Biochemist: A tyrosine sits midway along a strand of our target, coenzyme PQQ synthesis protein D (PqqD) from Cyclobacterium, and a nanobody is designed to meet it there.

The target is: MSSKQISRSDSYVFNEIEGDIVMMDVSNGSYATLNETGKSIWLLLENPKTISEITEALLAEYEVSKEQCEKTVNEFLKKMAEANAIVIK

The starting nanobody is: QVQLVESGGGLVQAGGSLRLSCAASGSISSKYTRGWYRQAPGKQRELVAAISSGGRINYADSVKGRFTISRDNAKNTVYLQMNSLKPGDTAVYYCNLEYKSPHYSIGYWGQGTQVTVSS

Predicted complex (target, then binder):
């Protein structure tokens, strides 16, 4: 898991609207709105990253415990994978 | 990948009833709120009914007492029983799944099913 690369899939178009990222998969009607930590994670994935790299970047930027950060990252990645917004290799 | 398929729409006389179904394909958690929205020509899409993952139900005022939302978690299906239909209920009805947290939301729309209520 820690060695696996996480990247954006090509399925979504996205844009920033009023400070949030709004995403839509035009082929199947799925969508997402990302703010706060969700937006930060998406921006980090402009290039592929491991979970450890994502977590380290968030801990350097936000005042949050490591435990809560890891929980948030894992829950976010699970939901994004369900929606085919990311690829885990 | 989650996909939503609505069924049960059609043409019905005022005062009649219809039951809409929305089946979700794929494996989904029970943490999603399931809902029905509708959009009439020239109007914005509006909430009709929603049932949260915990079972809390919310209805639009215009349908209270006439419409009932329910779900079958084993079949990944949500239903809308529509009674005492009025011409003003004419619209395309869309099924929705949505997950919200403080950091993001994610959702899914079906393609819609037409409901037409004749006077």

How do they fit together?

Structural biologist: The structures are computer predictions, and every outcome is calculated from their interfaces rather than measured. Numbering each chain sequentially, without an antibody scheme, that tyrosine is Y31. It hydrogen-bonds with N96 and E98 of the binder's CDR3 loop and touches framework residue W109. Binder residues H103, S105, G107 and W109 pair backbone to backbone with target N35, T33, Y31 and G29, respectively. Alongside lies a target helix bearing F76, K79, M80, E82 and A83. Each round makes a change to the template, the best design so far, and is judged against it.

Biochemist: What does S105I do in the binder?

Structural biologist: Predicted affinity increases, and I105 enters the template. The backbone bond to target T33 stays. Binder I106 trades target A32 and A83 for M80, while binder S29 loses its hydrogen bond to target K79. Isoleucine favors an extended backbone, so it may support the strand pairing.

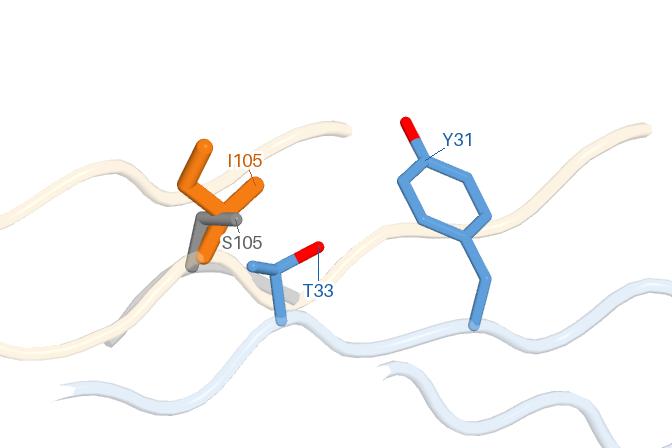
S105I beside target Y31 and T33, with the old side chain gray, the new one orange and target residues blue. Only one of the repeated predictions is pictured each time, with dashes for its possible hydrogen bonds; only those that persist from model to model count as bonds in the text.

Biochemist: And Y104R?

Structural biologist: It is predicted to bind far worse. The tyrosine rests against target L34, F76 and K79, whereas the arginine variant cannot be placed reliably. A positive charge probably suits neither the hydrophobic surface nor the neighboring lysine.

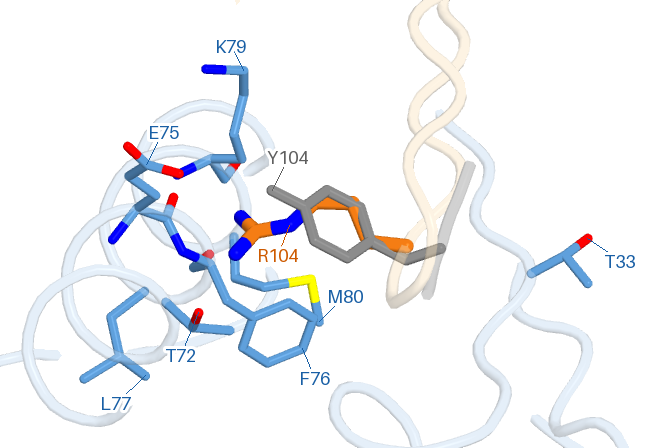
Y104R laid onto the earlier pose, with target residues including F76, K79 and M80.

Biochemist: What happens with G107S?

Structural biologist: It ranks far lower. The binder shifts, and residue 107 pairs with target T33 instead of Y31. The binder's N-terminus finds new contacts, but N96 and E98 lose target Y31, and H103 loses its backbone bond to target N35. Even a small side chain seems to upset the alignment.

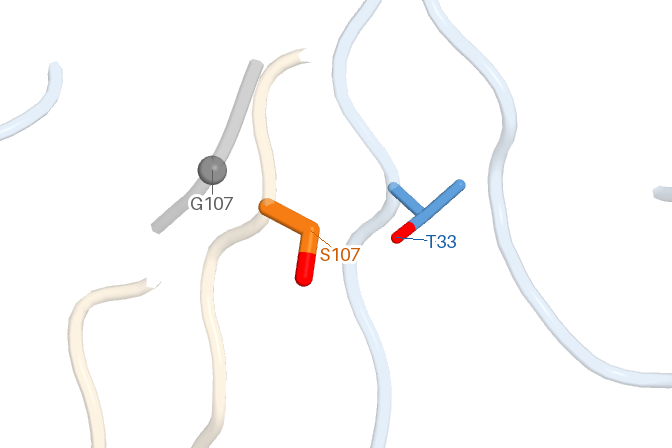
G107S with target T33, the old binder laid onto the new pose.

Biochemist: How about Y108K, next door?

Structural biologist: Predicted affinity is about the same, so the template keeps Y108. The tyrosine lies against target S30 and A83 and hydrogen-bonds to the A83 backbone. Lysine still touches S30, and hydrogen-bonds to it and to the target's N28 backbone, apparently an even exchange.

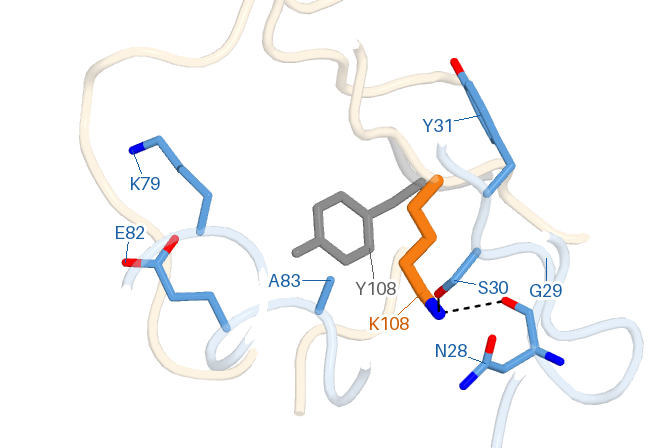
Y108K with target residues including N28, S30 and A83.

Biochemist: What does G107I give?

Structural biologist: A large decrease in predicted affinity. Where glycine pairs with target Y31, isoleucine leaves no dependable binding arrangement. Its branched side chain may be too bulky for that spot.

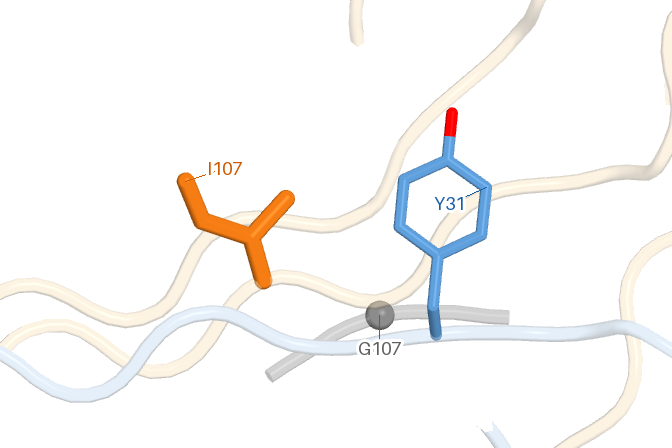
G107I beside target Y31.

Biochemist: And L97F?

Structural biologist: It is predicted to strengthen binding, and F97 joins I105 in the template. Both leucine and phenylalanine only graze target Y31, though binder V2 gains a contact with target E82. The ring might steady the loop, but its own contacts don't explain the gain.

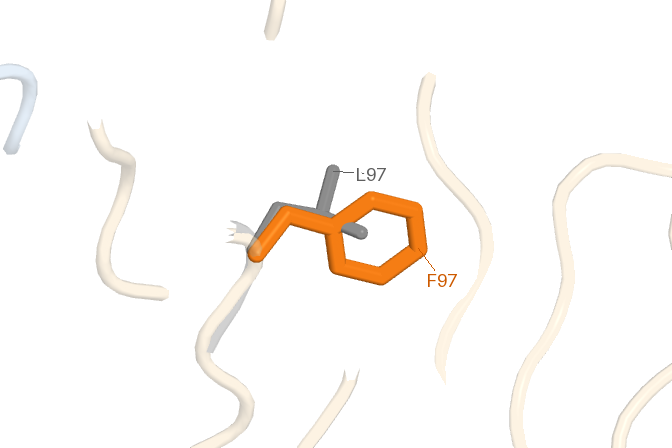
L97F, with no target residue close enough to be drawn.

Biochemist: What about E98F?

Structural biologist: That is expected to hurt badly. Glutamate hydrogen-bonds with target Y31, and with phenylalanine the binder's placement becomes uncertain. The ring cannot make that bond, which may be part of the cost.

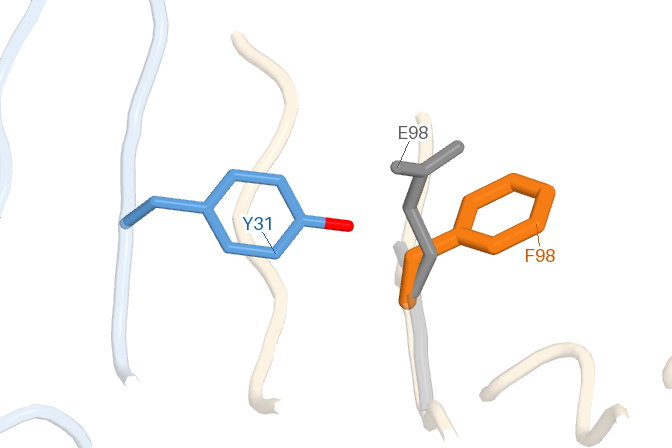
E98F laid onto the earlier pose, beside target Y31.

Biochemist: And E98R at the same position?

Structural biologist: It also ranks far lower, although arginine keeps a hydrogen bond to target Y31. Binder V2 and Y32 lose target E82, while Q1 reaches target N84 and Y32 touches target K79. A hydrogen bond alone seems insufficient, so glutamate's charge or size probably matters.

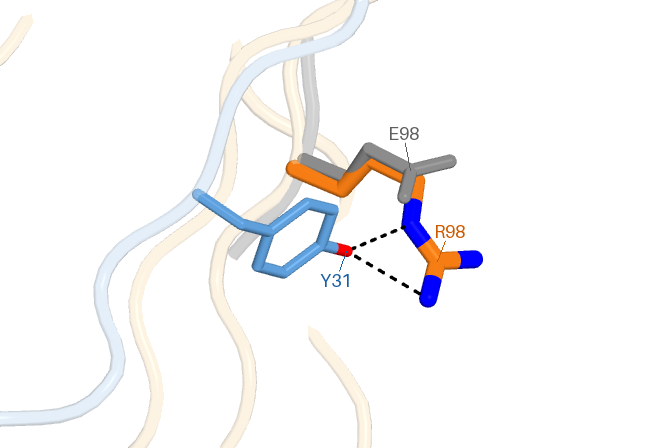
E98R beside target Y31.

Biochemist: How does Y104A fare?

Structural biologist: Predicted affinity decreases. Alanine still touches target F76 but no longer reaches L34 or K79. New contacts from binder S29 to target K79 and binder H103 to target T72 don't compensate, suggesting that this patch needs the coverage of a larger side chain.

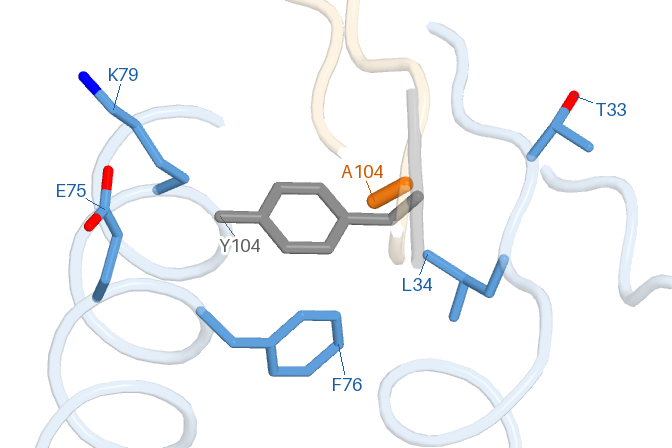
Y104A with target residues including L34, F76 and K79.

Biochemist: What comes of Y108L?

Structural biologist: It ranks about level with the template and isn't carried forward. Leucine keeps the contact with target A83 but gives up S30 and the hydrogen bond. Among nearby adjustments, binder W109 touches target G29 instead of bonding to it, and the backbone of binder P102 bonds to target N35. The aromatic ring looks dispensable here.

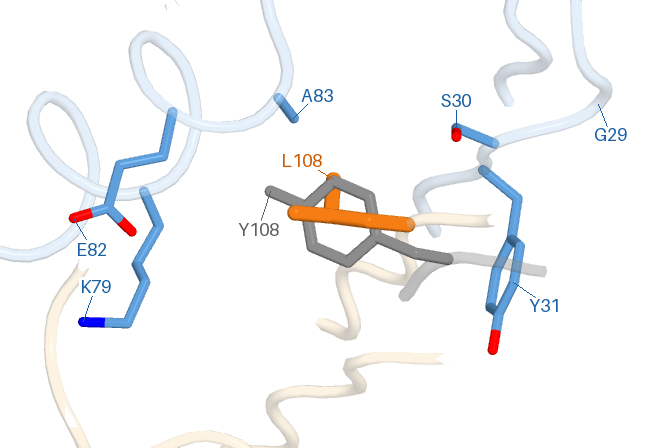
Y108L with target residues including G29, S30 and A83.

Biochemist: And I105D?

Structural biologist: It is predicted to weaken binding. The backbone bond to target T33 persists, but binder V2 and Y32 lose target E82. Serine, isoleucine and aspartate all make that backbone bond, so the difference may lie in strand preference, which is high for isoleucine and low for aspartate.

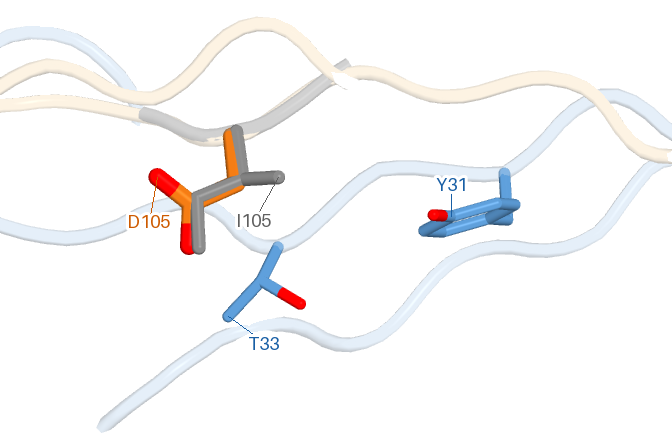
I105D beside target Y31 and T33.

Biochemist: What does I106F do?

Structural biologist: Predicted affinity decreases sharply. Isoleucine sits against target K79 and M80, and phenylalanine adds A32, F76 and A83. However, binder Y108 stops resting on A83, and binder V2 and Y32 lose target E82. The ring may wedge its neighbors away, so touching more of the target need not help.

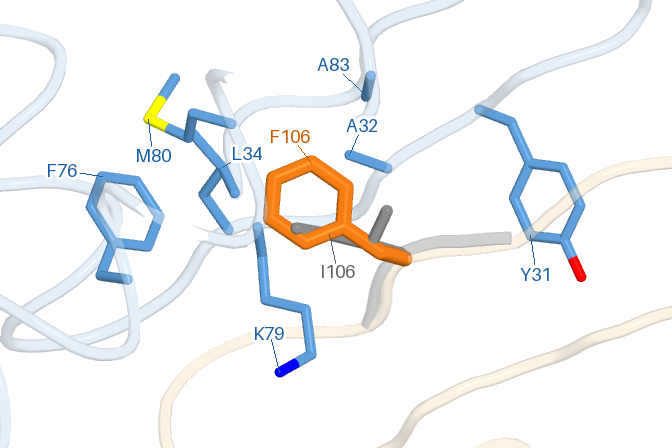
I106F with target residues including A32, F76, K79, M80 and A83.

Biochemist: How does G107V compare with the template?

Structural biologist: It is predicted to bind far worse. Valine keeps the backbone bond and leans on target Y31, but binder N96 and E98 both lose their hydrogen bonds to that tyrosine. Bonds gained elsewhere don't make up for it. I infer that glycine leaves the room Y31 needs to meet those partners.

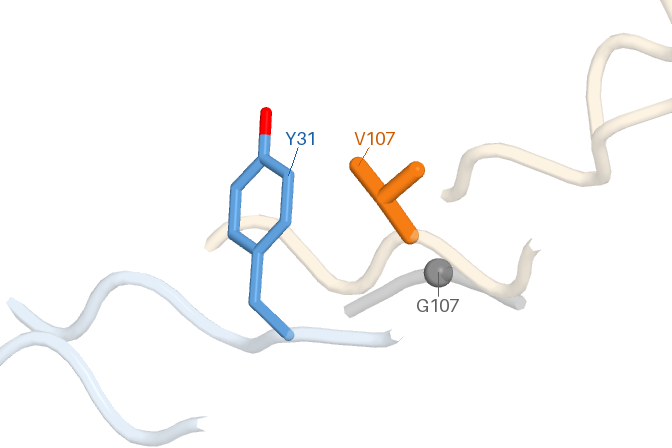
G107V beside target Y31.

Biochemist: And Y104K?

Structural biologist: This round ranks far lower. The tyrosine's fit against target L34, F76 and K79 gives way to a complex too uncertain to interpret. As with arginine, a cation seems a poor match for this largely nonpolar patch.

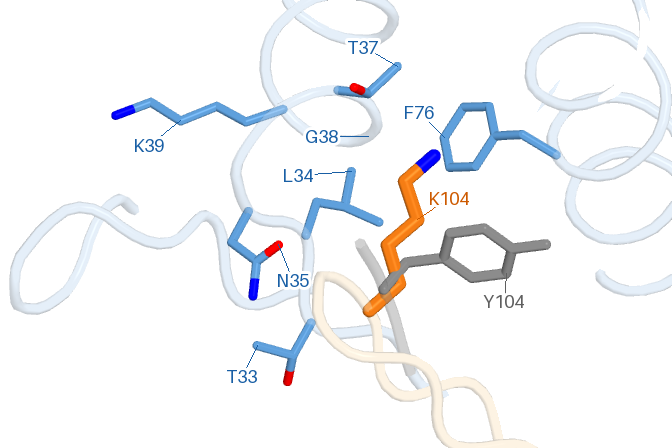
Y104K laid onto the earlier pose, with target residues including L34 and F76.

Biochemist: What about R34M, in the binder's CDR1?

Structural biologist: Predicted binding is essentially unchanged, and R34 stays. Neither side chain has a lasting contact with the target. Binder Y32 loses its hydrogen bond to target E82, which suggests that this bond alone counts for little.

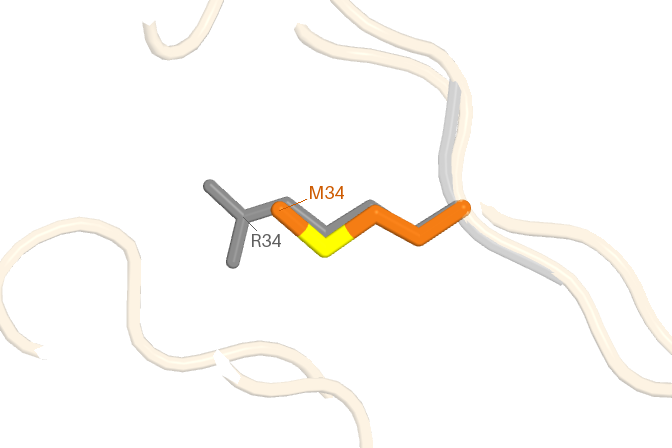
R34M, with no target residue near enough to be drawn.

Biochemist: Back in CDR3, what does Y99N do?

Structural biologist: It is predicted to weaken binding greatly. Tyrosine lies against target K79, which the shorter asparagine hardly reaches. An aromatic ring can cover lysine's hydrocarbon stem and interact with its charge, and that is plausibly what is lost.

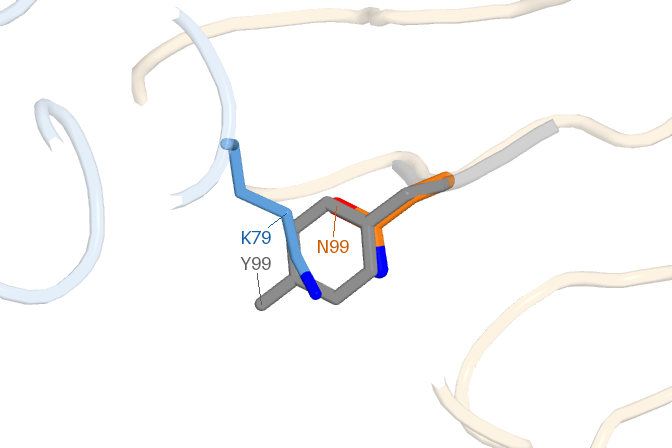
Y99N beside target K79.

Biochemist: And Y99F?

Structural biologist: Predicted affinity holds about steady, and the template retains Y99. Phenylalanine preserves the contact with target K79, so the ring appears to matter more than the hydroxyl. Binder V2 loses target E82 at no evident cost.

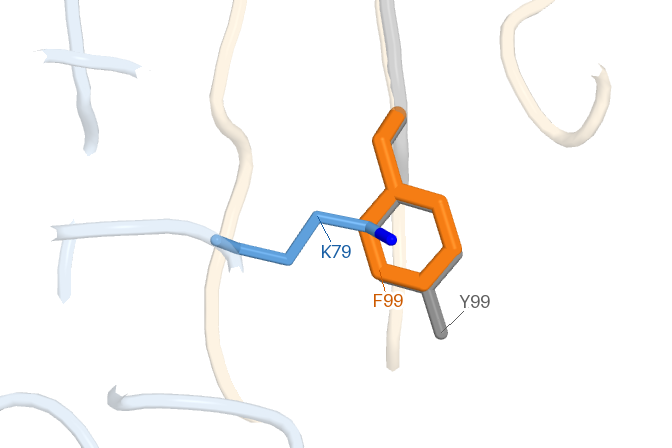
Y99F beside target K79.

Biochemist: What does G107S do now that the template carries F97?

Structural biologist: Again it ranks far lower. Glycine's pairing with target Y31 is replaced this time by no trustworthy placement at all. Serine seems to disturb the fit with either residue at binder position 97.

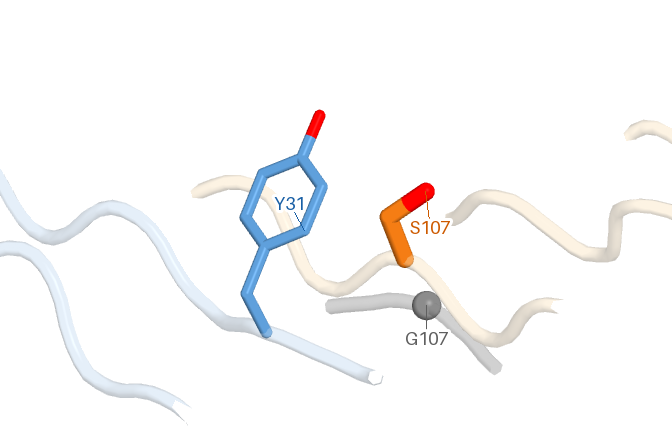
G107S beside target Y31.

Biochemist: And Y108N?

Structural biologist: It is expected to hurt. Asparagine leaves target A83, touches S30, and hydrogen-bonds to S30 and the N28 backbone. Lysine makes those same contacts without penalty, so they don't explain the result. Binder V2 and Y32 both lose target E82 here, which may contribute.

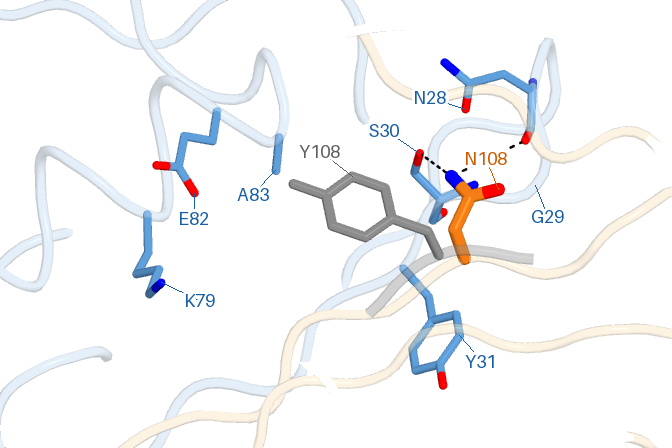
Y108N with target residues including N28, S30 and A83.

Biochemist: Which design comes out best overall?

Structural biologist: The one carrying S105I and L97F. It is predicted to bind far better than the starting nanobody, with moderate confidence in the modelled interface.

Its sequence is: QVQLVESGGGLVQAGGSLRLSCAASGSISSKYTRGWYRQAPGKQRELVAAISSGGRINYADSVKGRFTISRDNAKNTVYLQMNSLKPGDTAVYYCNFEYKSPHYIIGYWGQGTQVTVSS

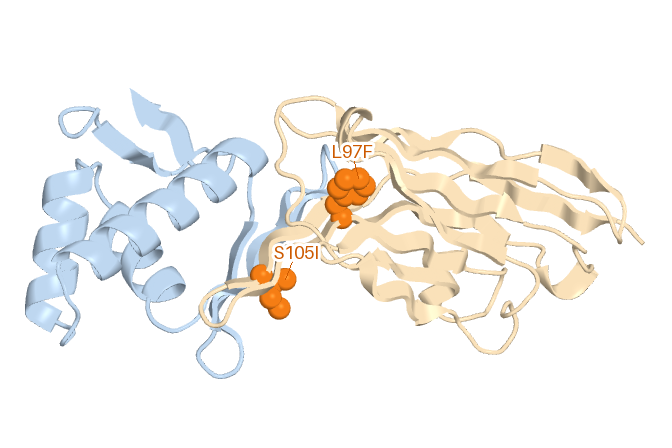
The whole final complex, target pale blue and binder pale orange, with the side chains from S105I and L97F as orange spheres.

Biochemist: So what does this target want from a binder?

Structural biologist: The predictions favor a binder strand that pairs with the target backbone from G29 to N35. Around target Y31, they favor glycine at binder position 107 and glutamate at 98. Binder N96 and W109 also meet that tyrosine, though no round tests them. Toward the helix, they favor tyrosine at 104 against target L34, F76 and K79, an aromatic ring at 99 against K79, and isoleucine over phenylalanine at 106 beside target M80. Isoleucine at 105 and phenylalanine at 97 are expected to help, perhaps by shaping the loop, while 108 accepts tyrosine, lysine or leucine.

The changes to avoid, on these predictions, are a side chain at 107, a positive charge or alanine at 104, phenylalanine or arginine at 98, a bulky ring at 106, aspartate at 105, and asparagine at 99 or 108.